Target, a PEGA domain-containing protein from an unclassified Streptomyces: MASASGTIVISRVPEAAFMAMAFKVRIDGVVAGKVRISSTVEFPVTPGMHRLQVTIGFYASIPVTIDVQPGGRYELTTGTGAYLDSFFRPKRYLVVAG

Starting binder, an 85-residue minibinder: SESEKIFKEIKRKIANGELDKHEIGMLVYKALEERDEELLKQLRELQKMAAKKAKSKDPKVRRRAKALKKALDLIAEDYEEELNQ

Folding the sequences together gives this model.
């Protein structure tokens, strides 16, 4: 019997930033889809280790690694982080947290 | 509008040599509140202003303007993609 897929669920917070533009959701370095302001999207993935990151323009979140179990559901939130971190480390302006 | 106020502020900053790409990039993203062709025109105007500053005789201004131009180009590419969806 094939292993059941896991699900990565990404919810983007309602905030006054990047409102007209979707974040690109990257799983294992590949754009799997996009998430818009105040929206939730789901991504089926194979069991095992997956690297998750969101990007927009030259901004990128720190990647999050999830060890996905068969049938597992992993809910994460994305949005902007602290402004100070963005000035010094632009790849950390976007945040994904679970 | 709030977007118009923000674009005016950005134009003032560029004209005055305040060219930090991270600060300006965040202001641009804040001004892009909706999917509107007029906002793309404003963004392209900023690209032109940064390109003009990139010809500055002052090496620090020139270097910062080039970095800002590159950042604005990336934002414009992403925004244009959004408008075409």
């Amino acid at each position: 019997m094939a292993s059941a897929s896991g699900t990565i669920v990404i919810s983007r917070v309602p905030e006054a930033a990047f409102m007209a533009m979707a974040f690109k959701v990257r799983i294992d370095g590949v754009v799997a889809g996009k998430v818009r302001i105040s929206s939730t999207v789901e991504f089926p993935v194979t069991p095992g280790m997956h690297r998750l990151q969101v990007t927009i323009g030259f901004y990128a979140s720190i990647p999050v690694t999830i060890d996905v179990q068969p049938g597992g559901r992993y809910e994460l939130t994305t949005g902007t982080g602290a402004y100070l971190d963005s000035f010094f480390r632009p790849k950390r302006y976007l945040v994904v947290a679970g | 509008s709030e977007s118009e106020k923000i674009f005016k502020e950005i134009k003032r900053k560029i004209a005055n040599g305040e060219l930090d790409k991270h600060e300006i990039g965040m202001l641009v993203y804040k001004a892009l509140e909706e999917r509107d062709e007029e906002l793309l025109k404003q963004l392209r105007e900023l690209q032109k202003m940064a390109a003009k500053k990139a010809k500055s005789k002052d090496p620090k201004v020139r270097r910062r303007a080039k970095a800002l131009k590159k950042a604005l180009d990336l934002i414009a590419e992403d925004y244009e993609e959004e408008l075409n969806q």

All structures and effects described here come from prediction rather than measurement, and real binding may differ.

## Design 1: Y29V/L32V/R35Q

In the binder's second helix, Y29 rests against target F18, M21, I56 and Y59, and L32 grazes target A20 and M21. Binder R35, in a loop, lies near the like charge of target R36.

Computed binding goes down sharply, and the model cannot place the binder reliably. Valine is probably too short to cover the hydrophobic patch under Y29, but the three edits cannot be judged separately. The starting binder remains the parent sequence.

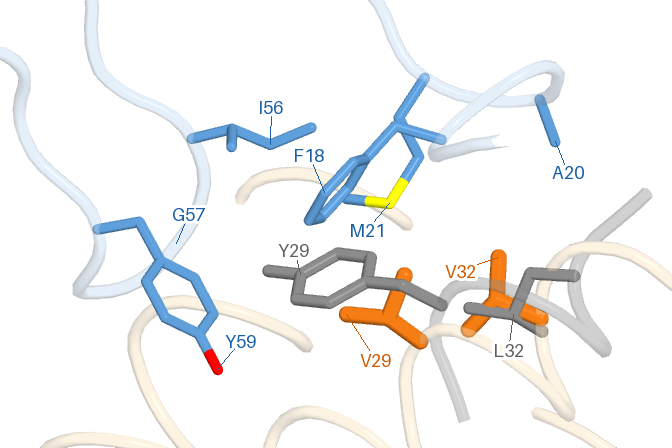
Y29V and L32V near target F18, A20, M21, I56 and Y59, with old side chains in gray, new ones in orange and target residues in blue. Throughout, dashed lines are the polar contacts of just the one model drawn; the text follows the consensus of the predictions, so the two can differ.

## Design 2: Q85S

Q85, the binder's last residue, makes only glancing contact with target K34 and R36.

Computed binding is essentially unchanged. Serine still brushes target R36, and exchanging polar side chains at so loosely engaged a chain end seems to matter little. The edit is not kept.

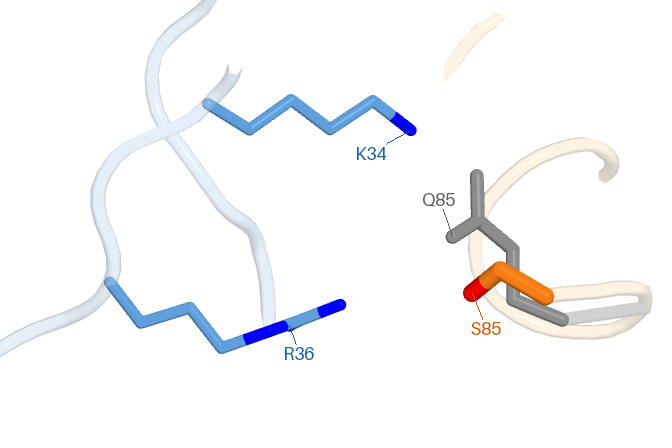
Q85S beside target K34 and R36.

## Design 3: Y29F

This edit removes only the hydroxyl from binder Y29, whose ring lies against target F18, M21, I56 and Y59.

The modelled interaction gets stronger. Phenylalanine meets the same target residues, so the likely gain is that the ring still fills the patch without bringing a polar group into greasy surroundings. Y29F enters the parent sequence.

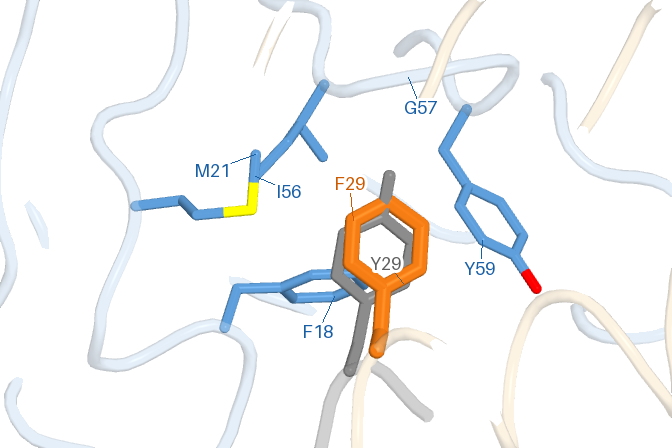
Y29F among target F18, M21, I56, G57 and Y59.

## Design 4: L74P

Binder L74, in the fourth helix, sits against G57 and F58 of a target loop.

Computed binding holds about level. Proline keeps both contacts, and its nonpolar ring may stand in for leucine, although it usually strains a helix. The parent sequence retains L74.

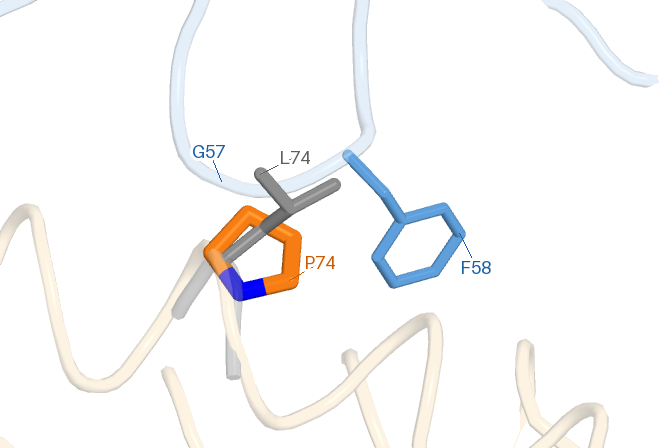
L74P against target G57 and F58.

## Design 5: R35D

The edit reverses the charge of binder R35, the loop residue close to the positively charged target R36.

Computed binding goes up. D35 forms no lasting contact with the target, so the benefit probably comes from relieving repulsion and not from a new salt bridge. R35D joins Y29F in the parent sequence.

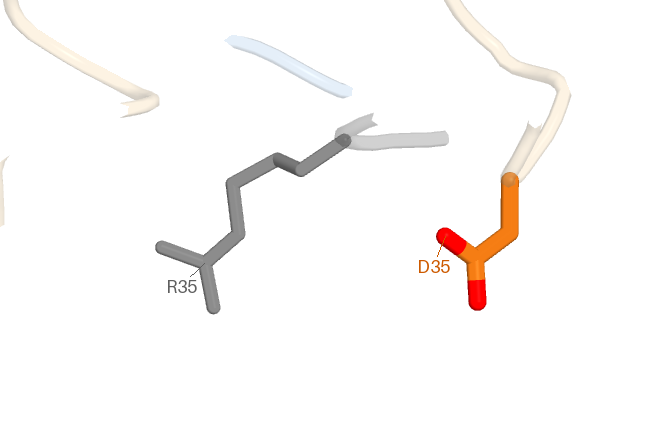
R35D with the old binder laid onto the new pose and no target residue near enough to draw.

## Design 6: L74P

The proline edit returns, now in a binder carrying D35. As before, binder L74 contacts target G57 and F58.

The modelled interaction gets weaker. P74 still meets both residues, but binder K21 loses its contact with target F58. Proline lacks the backbone NH that a helix uses for hydrogen bonding, and may shift how the helices meet this loop. The contacts do not make clear why it was tolerated earlier. L74 stays.

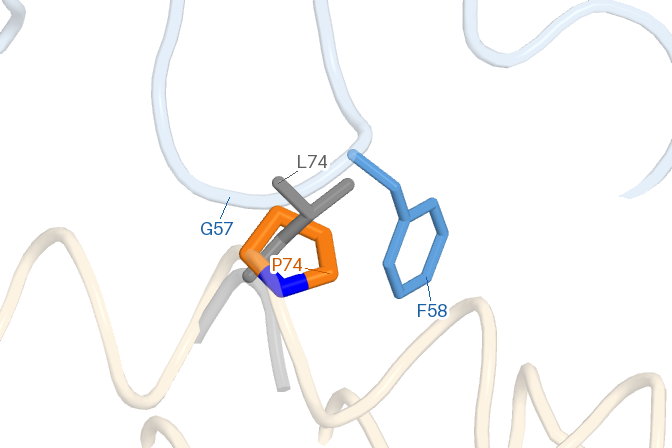
L74P next to target G57 and F58 in the binder carrying D35.

## Design 7: F29H

A smaller, polar ring replaces binder F29, which covers target F18, M21, I56 and Y59.

Computed binding goes down a long way. H29 reaches target F18 and I56 but loses M21 and Y59. New hydrogen bonds, from the backbone of binder H22 to target Y59 and from binder E33 to the backbone of target M19, do not make up the difference. The patch appears to need a large nonpolar ring, and F29 is retained.

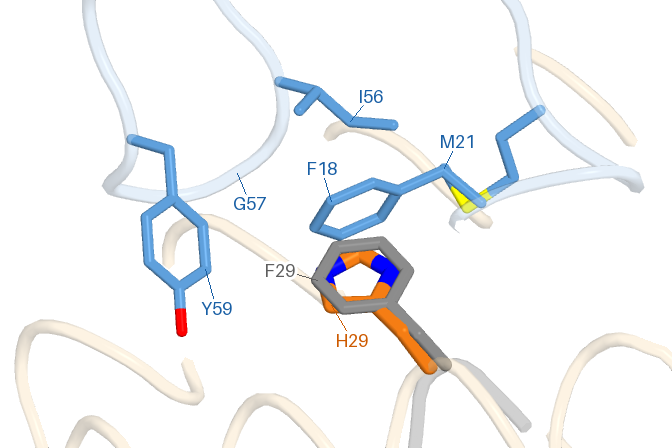
F29H with target F18, M21, I56, G57 and Y59.

## Design 8: G25D

Binder G25, in the second helix, has no side chain and only skims target F58.

The modelled interaction gets much weaker. Aspartate presses against target F58, while binder I75 loses its contact with that ring. A carboxylate is costly to strip of water, and an aromatic neighbor offers little in return, which probably explains the drop. The edit is discarded.

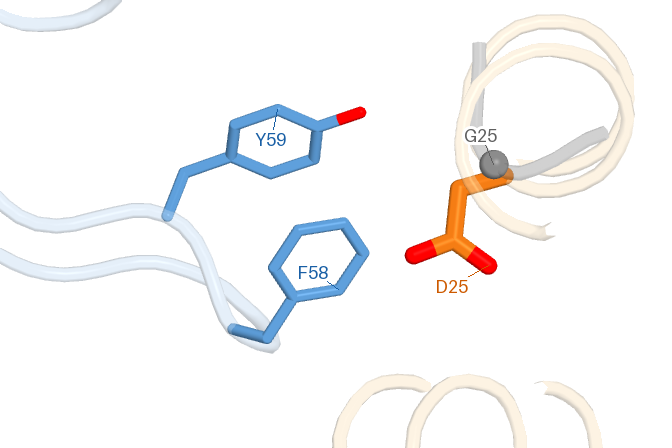
G25D beside target F58 and Y59.

## Design 9: H22Q

Binder H22, in the second helix, leans on target F87 and P90.

Computed binding hardly moves. Glutamine keeps those contacts and adds target S86, but binder K21 lets go of target F58 and binder M26 of target F18. The gain and losses may offset each other. H22 remains in the parent sequence.

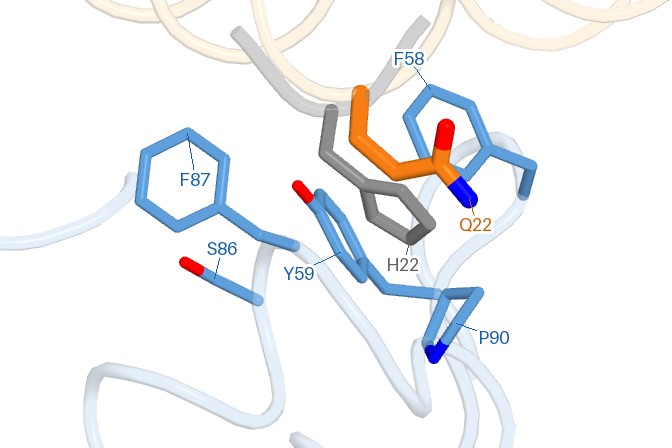
H22Q near target F58, Y59, S86, F87 and P90.

## Design 10: K21M/G25A/E82Q

Binder K21 lies along target F58, which binder G25 just grazes. In the fourth helix, binder E82 touches target M21, hydrogen bonds to the backbone of target A22 and forms a salt bridge with target R36.

The modelled interaction gets stronger. Binder M21 and A25 both lie against target F58, plausibly giving it more nonpolar surroundings. Q82 gives up the salt bridge, keeps its contact with target M21 and hydrogen bonds to the backbone of both target A20 and A22. Elsewhere, binder D78 gains target I56, while binder H22 loses target P90 and binder I75 loses target F58. This design alone cannot divide the credit among the edits, and all three pass into the parent sequence.

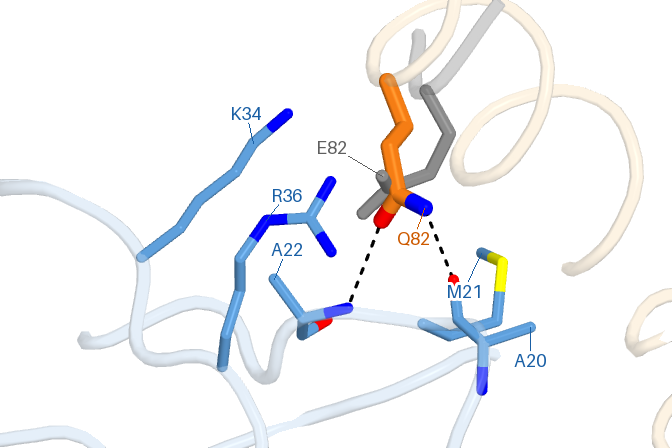
E82Q with target A20, M21, A22, K34 and R36.

## Design 11: Q82E

This edit restores glutamate at binder position 82, leaving binder M21 and A25 in place. Q82 touches target M21 and hydrogen bonds to the backbone of target A20 and A22.

Computed binding goes down. The salt bridge to target R36 returns, but the bond to target A20 disappears, as does the contact between binder D78 and target I56. The reversal shows that glutamine contributes in its own right. Its amide can donate as well as accept hydrogen bonds, which likely suits this stretch of backbone better than a carboxylate does. Q82 is kept.

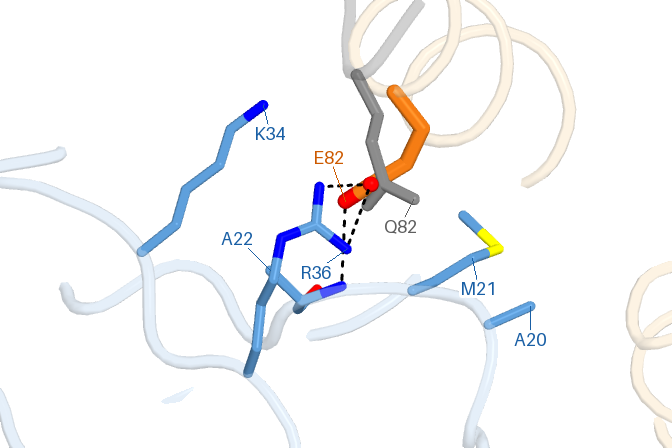
Q82E near target A20, M21, A22, K34 and R36.

## Design 12: M21F/E23H/A71L

Binder M21 and A71, from the second and fourth helices, both contact target F58. Binder E23 has no consistent partner on the target.

Computed binding goes down steeply, and no dependable arrangement of the complex emerges. Two bulkier side chains may crowd target F58, though no single edit can be blamed. None is carried forward.

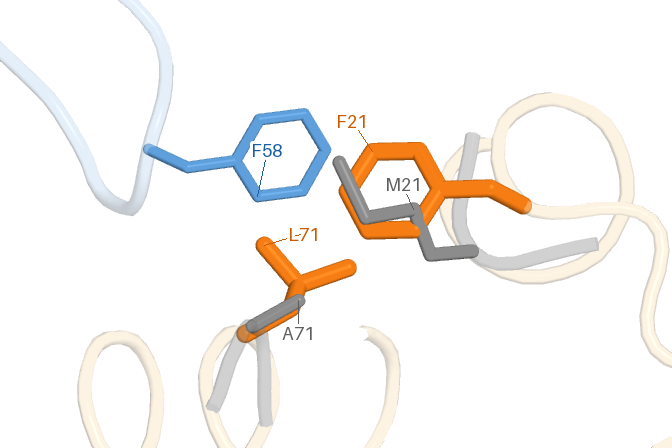
M21F and A71L around target F58, with the variant laid onto the earlier design's pose.

## Design 13: M21W/A25I/E81Y

Binder M21 and A25 lie against target F58, and binder E81, in the fourth helix, forms a salt bridge with target K24.

The modelled interaction gets far weaker, leaving the binder's position uncertain. Tryptophan and isoleucine may overfill the space around target F58, and tyrosine removes the charge that paired with target K24. Any of these could be responsible. The parent sequence is unchanged.

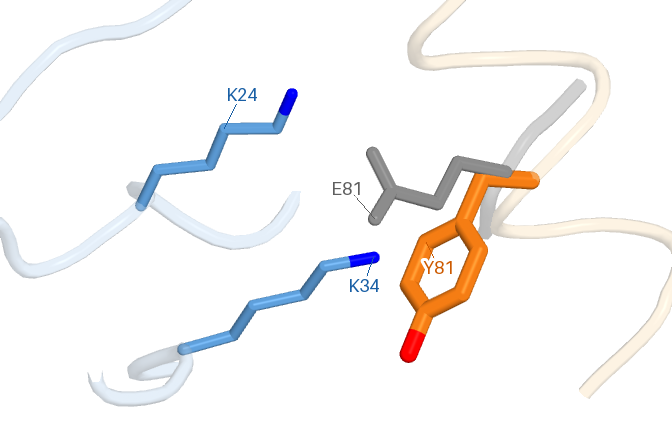
E81Y near target K24 and K34, with the variant laid onto the earlier design's pose.

## Design 14: L32R

Binder L32, in the second helix, is in only light contact with target A20 and M21.

Computed binding goes down heavily, and the model finds no trustworthy way to dock the binder. So light a contact does not readily explain so large an effect. A long, charged side chain may be unwelcome beside these nonpolar residues, or leucine may support the binder's own fold. L32 stays.

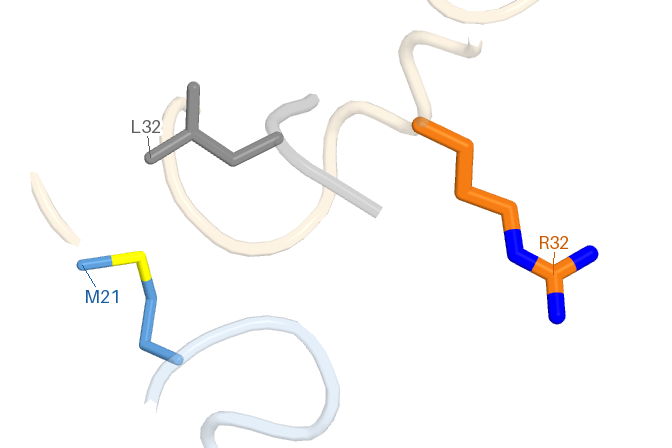
L32R beside target M21, with the variant laid onto the earlier design's pose.

## Design 15: F29I

A branched aliphatic side chain replaces the ring of binder F29, which spans target F18, M21, I56 and Y59.

The modelled interaction gets much weaker, with no reliable placement of the binder. Hydrophobicity alone is apparently not enough. Together with the tyrosine and histidine results, and consistent with the design containing valine, this suggests that the patch needs the reach and flat face of a six-membered ring. F29 is retained.

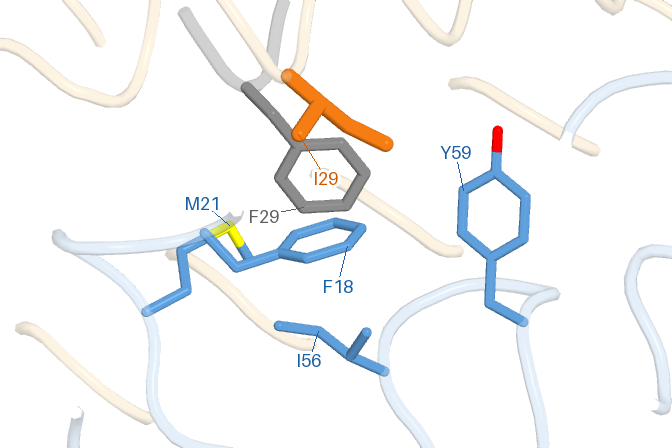
F29I among target F18, M21, I56 and Y59.

## Design 16: Q82L

Binder Q82 hydrogen bonds to the backbone of target A20 and A22 and rests against target M21. Leucine is similar in size but nonpolar.

Computed binding goes down by a wide margin. L82 merely brushes target A20, M21 and R36, and the hydrogen bonds are gone. Glutamate, which keeps the bond to target A22, costs less, so backbone bonding appears to be this position's main job. The edit is dropped.

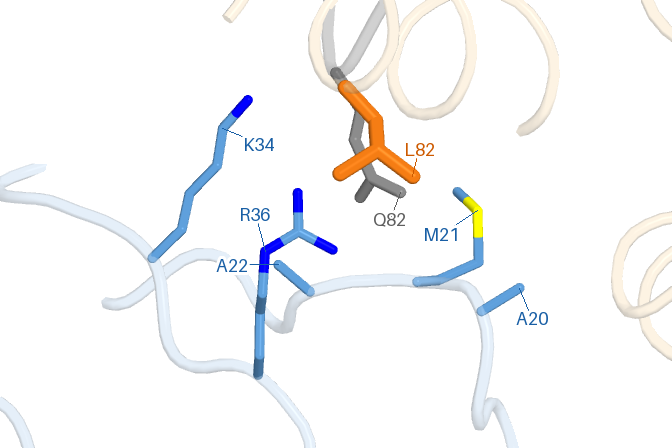
Q82L facing target A20, M21, A22, K34 and R36.

## Design 17: E81H

Binder E81 pairs its negative charge with K24 on a strand of the target.

The modelled interaction gets weaker. Histidine lies against target K34 and hydrogen bonds to it, but the salt bridge with target K24 is lost. A mostly neutral ring is probably a poorer match for these lysines than a carboxylate. E81 stays in the parent sequence.

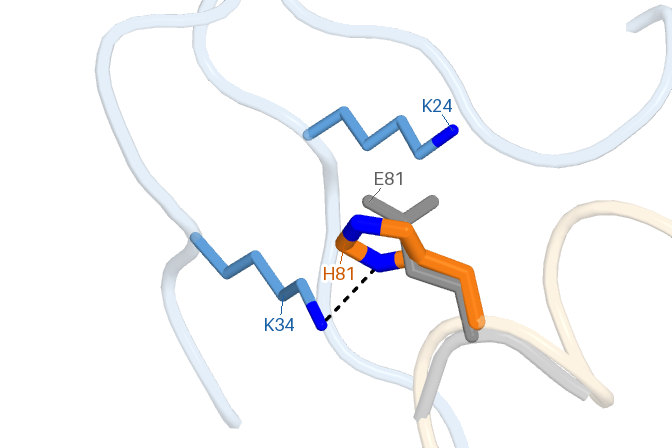
E81H beside target K24 and K34.

## Design 18: E23Q

The edit neutralizes binder E23, in the second helix, which makes no persistent contact with the target in the parent sequence.

Computed binding stays about where it was. Q23 settles against target F87, but this peripheral contact seems to add little, and the edit is not kept.

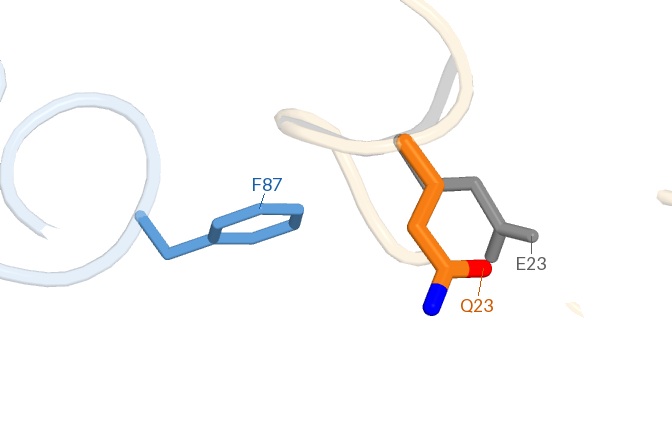
E23Q next to target F87.

## The resulting binder and what the target favors

The best design overall is design 10, which differs from the start by K21M/G25A/Y29F/R35D/E82Q. Its predicted binding is far stronger than that of the starting binder, and its interface is modelled with confidence.

Final sequence: SESEKIFKEIKRKIANGELDMHEIAMLVFKALEEDDEELLKQLRELQKMAAKKAKSKDPKVRRRAKALKKALDLIAEDYEEQLNQ

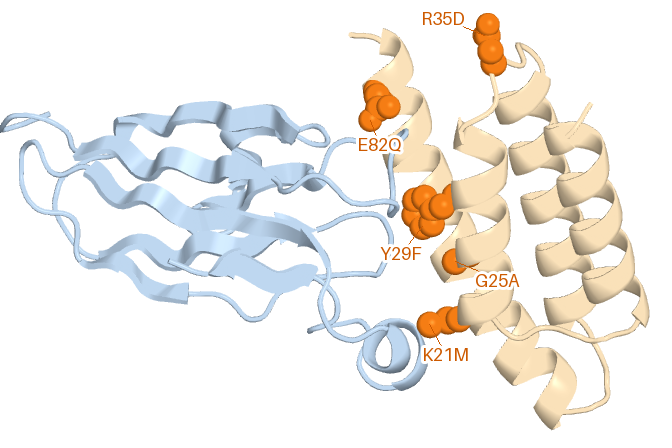
The whole final complex, with the target in pale blue, the binder in pale orange and side chains that differ from the start as orange spheres.

The predictions favor an interface built on the binder's second and fourth helices, around two hydrophobic sites. At the patch formed by target F18, M21, I56 and Y59, binder position 29 does best with phenylalanine. Tyrosine is less favorable, and histidine and isoleucine are far less so. Binder M26, against target Y59 and Y93, and binder Y79, against target M21, extend this surface, though neither was varied.

At the second site, target F58 is surrounded by binder M21, H22, A25, A71 and L74. The predictions favor small or moderate, mostly nonpolar side chains here. Aspartate at binder position 25 fares badly, proline at 74 is neutral at best, and both designs that add bulk around the ring do poorly, although each carries other edits too.

Among the polar contacts, the predictions favor glutamine at binder position 82, bonding to the backbone of target A20 and A22, over either a salt-bridging glutamate or a leucine. They also favor a negative charge at binder position 81 facing target K24, which binder D78 pairs with as well while bonding to the backbone of target G57. Arginine is best avoided at binder position 35, near target R36, where aspartate does better, and at position 32, where leucine is preferred. The single polar exchanges tried at binder positions 22, 23 and 85 make little difference to predicted binding.